# Side-chain replacements in a minibinder against a Cellulophaga PrcB C-terminal domain-containing protein

The target, a PrcB C-terminal domain-containing protein from Cellulophaga (possibly one domain of it), had the sequence: MKYIILFFFIVSCSAQKTSTKASGNKENLTLILSDLHSNIAAPQILVIEEVSSLRTFFATVNKTRKPGLAFPKVDFSKEQIIIYARGENYSTAIPQLRIVDEDSSVVFIECSSQEPLASTEVMASPFAMYRIKKTAKQLQFVKAD

The starting 64-residue minibinder had the sequence: DNAVYEVAEEFYKRNGYSEEELMGFEVWLESGSDEAKETYAKLLELARSGDEEGAFKVIEEYYQ

The two are predicted to dock like this:
Amino acid sequence: MKYIILFFFIVSCSAQKTSTKASGNKENLTLILSDLHSNIAAPQILVIEEVSSLRTFFATVNKTRKPGLAFPKVDFSKEQIIIYARGENYSTAIPQLRIVDEDSSVVFIECSSQEPLASTEVMASPFAMYRIKKTAKQLQFVKAD
Amino acid sequence: DNAVYEVAEEFYKRNGYSEEELMGFEVWLESGSDEAKETYAKLLELARSGDEEGAFKVIEEYYQ
Repeated sequence: MKYIILFFFIVSCSAQKTSTKASGNKENLTLILSDLHSNIAAPQILVIEEVSSLRTFFATVNKTRKPGLAFPKVDFSKEQIIIYARGENYSTAIPQLRIVDEDSSVVFIECSSQEPLASTEVMASPFAMYRIKKTAKQLQFVKAD
Repeated sequence: DNAVYEVAEEFYKRNGYSEEELMGFEVWLESGSDEAKETYAKLLELARSGDEEGAFKVIEEYYQ
């Protein structure tokens, strides 16, 4: 029974790949990094379209940690970065983004952060970083109900 | 000015770190913390004097 966990993991990845394709995850919005400490006190959403802005964000995050988080390779001619920073929070829930609708001029992105059953006793500042295919459309962020 | 980045790149290549890890370190050096400023100054001095081994030891301490 103990070895079923390894085999089940492999099968789950295959099924998830199929479901991911159906949800359009690969082509639209992909999580590339998340962590519990952004060093950003207030909740905010950052849309990053150039490398210098991304370097500024990582300078903020890496200032208080060793080793710092790895800096992702991003082709800003083809991609944009979206960072959802929850701000200082006793919850460690990682923010989640997903595309919920799109028309000819707007991409609608739902922002959610589900609280775990147990809250933390230590303050954090969780954030998630997503890449999205570069678009001329407006990115509009909507709160999950 | 490039001297620090050149020695860091050599360290990361030699030790099998990724480009992403190298850039994360470089961004940390630019972060403005007191430790980062001190580390940058040490690396600049060592790199300019040709003390590659000394510079590598400074970078190794970052991972400790």

The site comprised a helical stretch of the target, from Arg55 to Lys63, and the following loop, from Arg65 to Lys73. The binder's second helix lay against both, while its third and fourth helices reached the loop. All structures and effects were derived by computation, and none was measured in the laboratory. Each mutant was made from, and compared with, the best design so far, called the template.

## The second helix and its flanking contacts

The first replacement, E20Q, altered a glutamate that lay against target Phe71, Pro72 and Lys73 and shared a backbone hydrogen bond with Phe71. It was predicted to diminish binding greatly, and no reliable pose emerged. Glutamine is similar in size but neutral, so the negative charge near target Lys73 probably mattered.

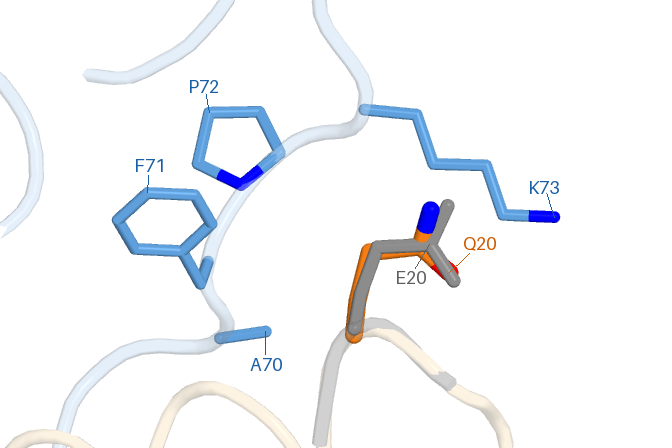
E20Q overlaid on the template's pose near target Ala70 to Lys73, with the old side chain gray, the new one orange and target residues blue. The close-ups each come from a single predicted structure, whose polar contacts are dashed; the text follows the consensus of the predictions, so the two can differ.

E21Q made the same change at the adjacent glutamate, which only grazed target Ala70. This mutant ranked about the same and was not kept. The glutamine brushed Ala70 just as lightly, suggesting that this charge contributed little.

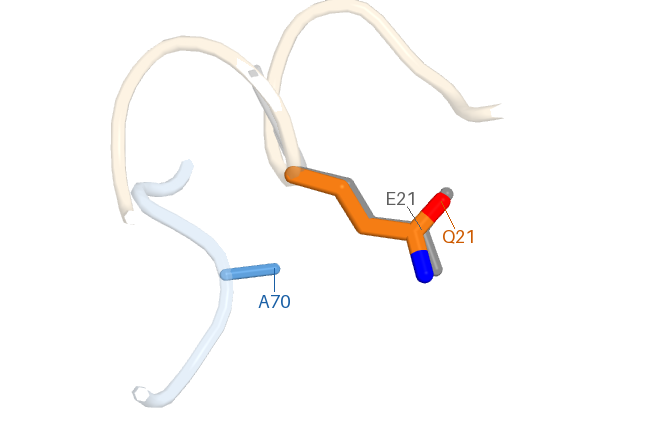
E21Q beside target Ala70.

E30S and Y63H together replaced a glutamate salt-bridged to target Arg55 and a fourth-helix tyrosine resting on target Pro67. Predicted affinity was lower, and the binder's placement became uncertain. Loss of the salt bridge was a plausible cause, although the two effects could not be separated.

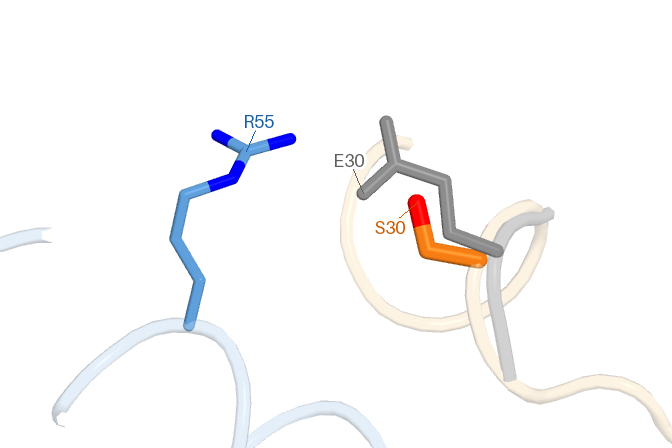
E30S overlaid on the template's pose beside target Arg55.

W28Y exchanged a second-helix tryptophan that lay against target Asn62 and Lys66. The mutant was predicted to bind better and became the template. Tyr28 contacted target Asn62 and Lys63, and binder Val27 gained a contact with Asn62. The smaller ring may have let the two helices settle together more comfortably.

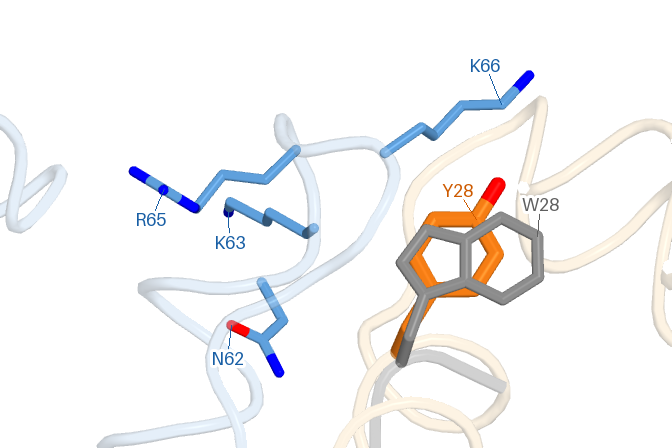
W28Y among target Asn62, Lys63, Arg65 and Lys66.

## The fourth helix and the target loop

S31F was combined with Y62D. Binder Ser31 had sat against target Ala59 and Lys63, while binder Tyr62 lay on target Lys66 and Pro67 and hydrogen-bonded to the backbone of Gly68. The pair ranked far worse, with no dependable pose. Phenylalanine may have crowded the target helix, and aspartate probably could not reproduce the tyrosine's reach or packing.

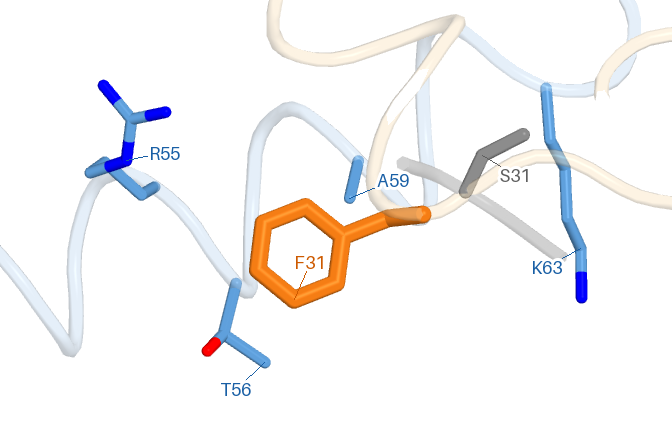
S31F overlaid on the template's pose near target Arg55, Thr56, Ala59 and Lys63.

E21K and Y63I reversed the binder's charge beside target Ala70 and removed its aromatic ring from target Pro67. Together they were predicted to be very harmful, and the complex could not be modelled with confidence. A lysine might be repelled by this lysine-rich site, or the branched isoleucine might fit poorly.

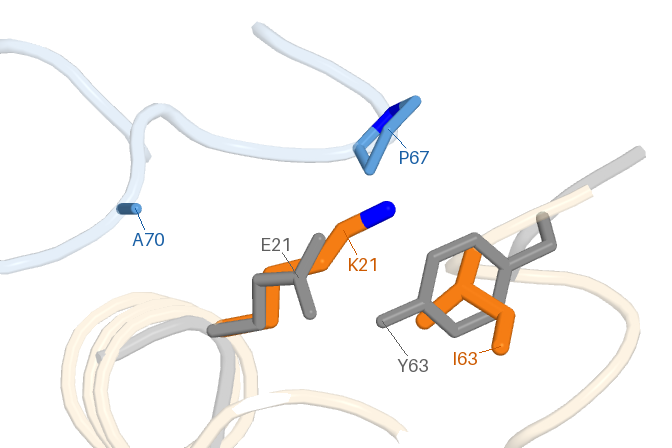
Y63I and E21K overlaid on the template's pose with target Pro67 and Ala70.

The next mutant carried M23N, at a methionine touching target Phe71, and Y62F, at the tyrosine bonded to target Gly68. Its predicted affinity was much lower, and its contacts were unresolved. A polar amide in place of a hydrophobic side chain, the loss of the tyrosine hydroxyl, or both could have been responsible.

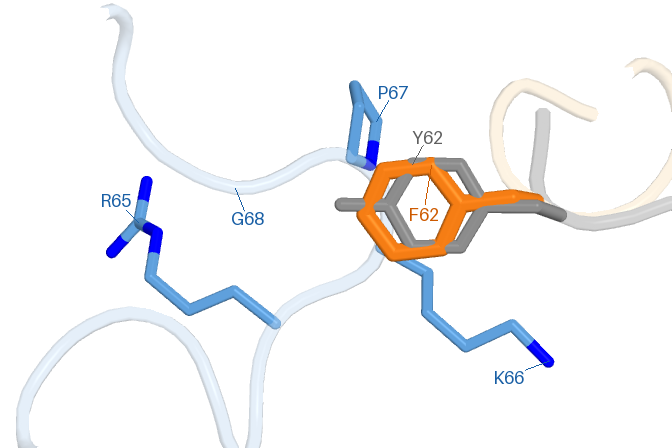
Y62F overlaid on the template's pose beside target Arg65 to Gly68.

E19D shortened the glutamate paired with target Lys73, while Y62V removed the ring lying on target Lys66 and Pro67. This mutant was predicted to bind far worse and yielded no trustworthy pose. Aspartate may have fallen short of the lysine, and valine had no hydroxyl to offer target Gly68.

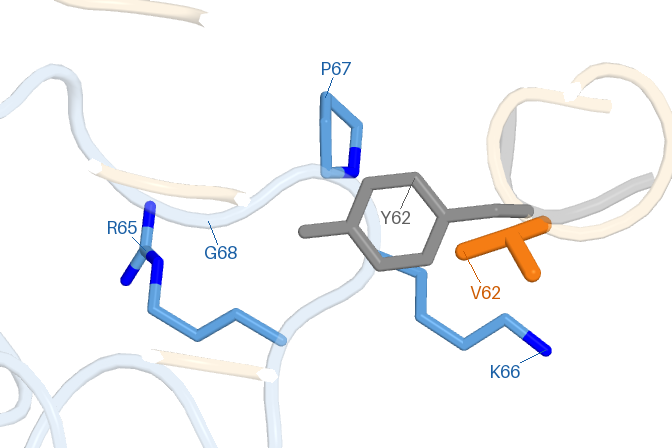
Y62V overlaid on the template's pose beside target Arg65 to Gly68.

## The surface around target Asn62

E6A changed a first-helix residue with no persistent target contact, and the accompanying V27T changed a valine touching target Arg55, Phe58, Asn62 and Phe71. The pair was predicted to boost binding, and both replacements entered the template. Thr27 lay against target Phe58 and Ala59 and hydrogen-bonded to Asn62. Binder Glu26 gained a salt bridge to target Arg55, while binder Glu35 lost its packing against target Lys66 but kept their salt bridge. Threonine, shaped like valine but bearing a hydroxyl, was the likelier source of the gain, though it was not tested alone.

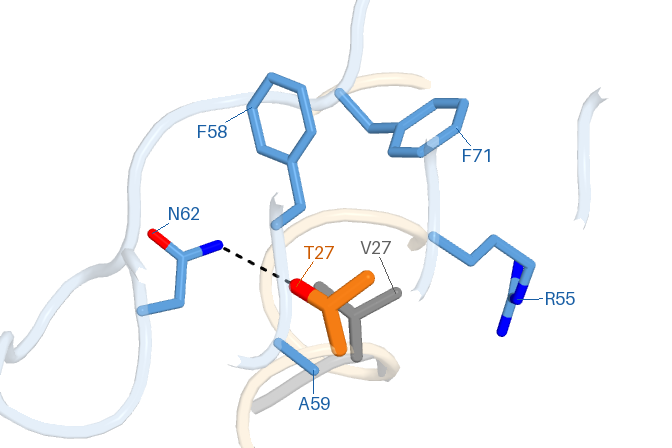
V27T among target Arg55, Phe58, Ala59, Asn62 and Phe71.

T27V and Y28W restored the original residues at two positions that both contacted target Asn62. The mutant ranked far worse. Val27 touched target Arg55, Phe58, Ala59 and Phe71, Trp28 touched target Asn62, Lys63 and Lys66, and binder Glu35 regained its packing. However, the threonine's hydrogen bond and binder Glu26's salt bridge were gone, suggesting that these polar contacts outweighed broader packing. Binder Ala6 was still present, so it could not sustain the advantage by itself.

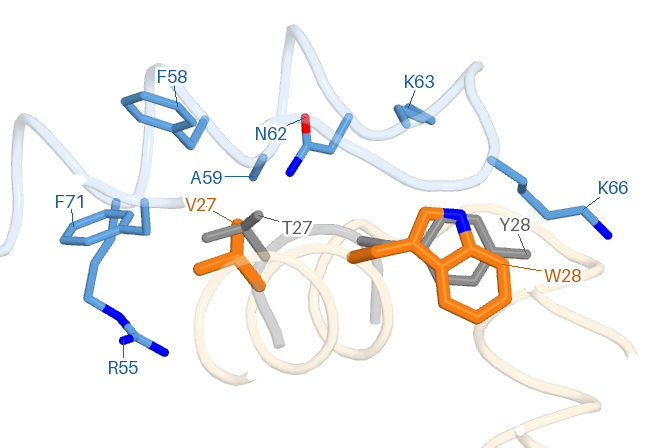
T27V and Y28W with target Arg55, Phe58, Ala59, Asn62, Lys63, Lys66 and Phe71.

S33R enlarged a loop serine adjoining target Lys63, and E35D shortened the third-helix glutamate paired with target Lys66. Predicted affinity was far lower, with no convincing pose. Arginine may have been repelled by the nearby lysines, and aspartate may have been too short for the salt bridge.

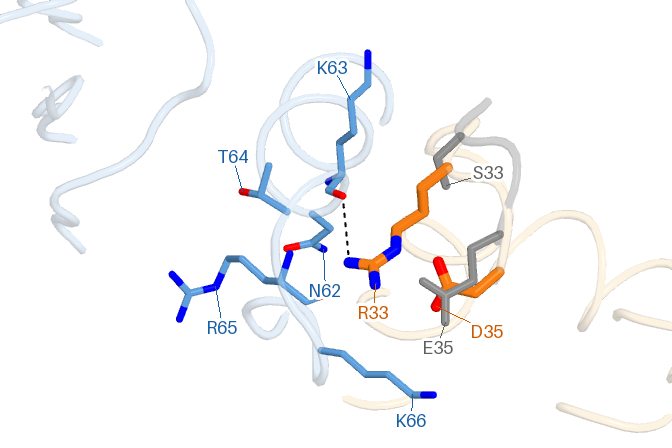
S33R and E35D beside target Asn62 to Lys66.

G24Q and Y62F altered two hydrogen-bonding residues, a glycine whose backbone engaged target Asn62 and the tyrosine that engaged target Gly68. The combination was predicted to diminish binding sharply, and the binder could not be placed reliably. There may have been no room for a side chain at the glycine, but Y62F had also appeared in an earlier unfavorable pair and could have explained both results.

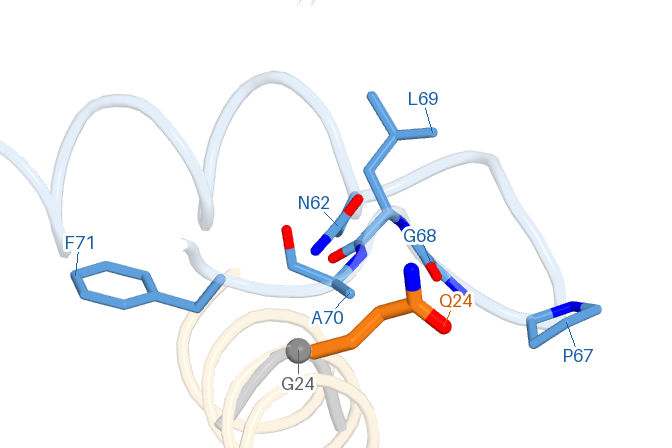
G24Q overlaid on the template's pose near target Asn62 and Pro67 to Phe71.

## The rim and the helical face

E21Q was tried again in the updated template, where the glutamate still skimmed target Ala70. It was predicted to be harmless but brought no gain and was not retained. Glutamine made the same marginal contact, consistent with a peripheral position.

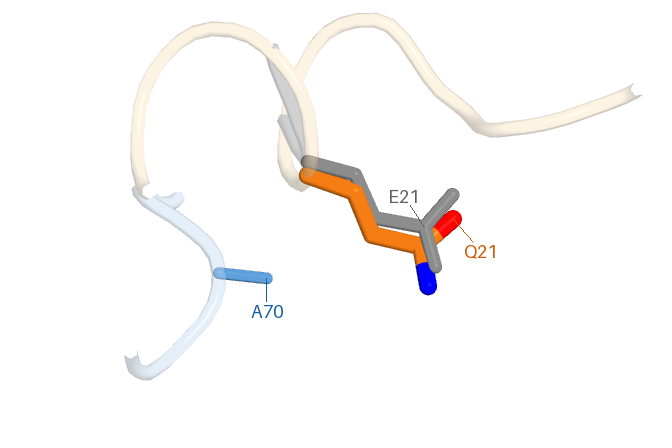
E21Q next to target Ala70.

T27H and S31Y introduced rings where threonine had contacted target Phe58, Ala59 and Asn62, and serine had contacted Ala59 and Lys63. The mutant was predicted to bind much worse, and no well-defined complex resulted. As with the mutant containing S31F, the closely apposed helices may have lacked space for bulky side chains.

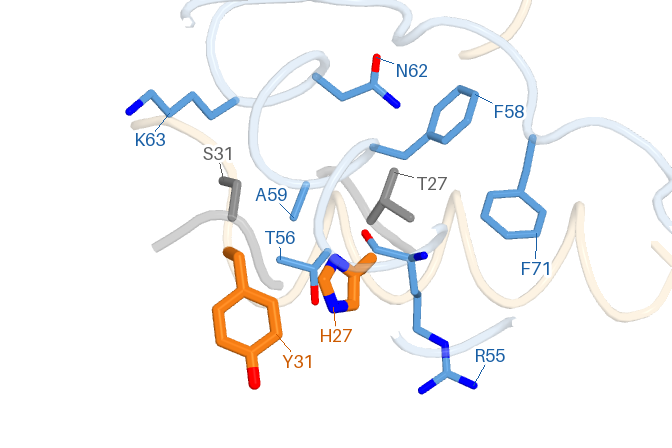
T27H and S31Y with target Arg55, Thr56, Phe58, Ala59, Asn62, Lys63 and Phe71.

R48E reversed the charge of a third-helix arginine that made no lasting contact with the target. Predicted affinity was essentially unchanged, and the template stood. The glutamate likewise found no steady partner on the target, which probably explained its lack of effect.

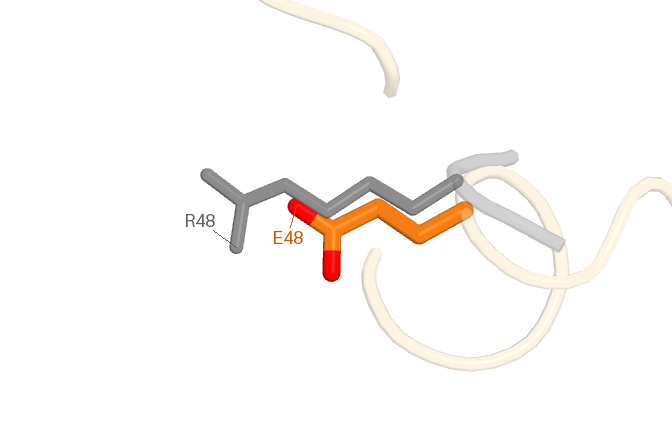
R48E, with no target residue near enough to be drawn.

R48E was then paired with Y63N, at the tyrosine resting on target Pro67. This mutant ranked better, and both replacements were kept. Binder Glu48 remained out of steady contact, and binder Asn63 only grazed Pro67. Because R48E alone had been neutral, Y63N probably supplied the gain, at least in this background. The contacts did not explain why.

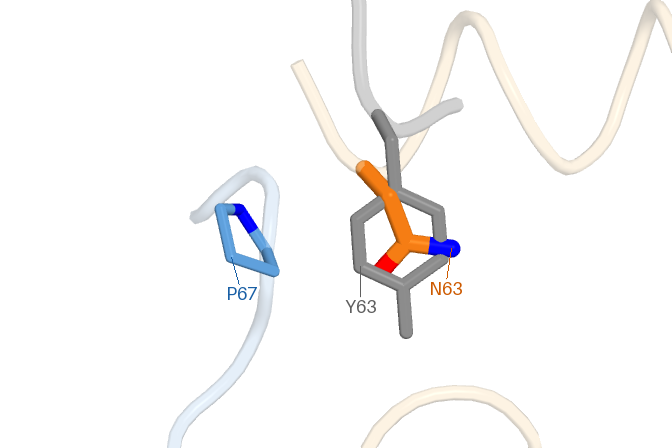
Y63N beside target Pro67.

## The interface as a whole

The best design carried E6A, V27T, W28Y, R48E and Y63N. It ranked far better than the starting design, and its interface was predicted with confidence.

Its sequence was: DNAVYAVAEEFYKRNGYSEEELMGFETYLESGSDEAKETYAKLLELAESGDEEGAFKVIEEYNQ

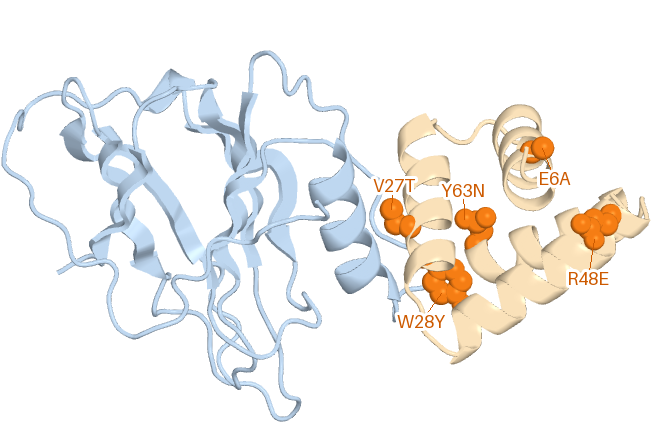
The final complex, with the target pale blue, the binder pale orange and side chains that differ from the start as orange spheres.

The predictions favored acidic side chains around this basic site, with binder Glu19 and Glu20 at target Lys73, Glu26 and Glu30 at target Arg55, and Glu35 at target Lys66. Of these, only Glu20 was replaced alone, and even glutamine served poorly there. Against the target helix, the preferred design had small residues at binder Gly24 and Ser31, a hydrogen-bonding threonine at position 27, and tyrosine rather than tryptophan at 28. Along the target loop, it retained hydrophobic Met23 against target Phe71, and Tyr62, whose ring and hydroxyl suited target Lys66 to Gly68. Binder position 63 did not need a ring, since asparagine was favored, although histidine and isoleucine appeared in unfavorable pairs.

The predictions argued against neutralizing binder Glu20. Less certainly, because the evidence came from double mutants, they also argued against adding bulk at binder positions 24, 27 and 31, shortening the salt-bridging glutamates, placing positive charges near the site, and replacing Met23 or Tyr62.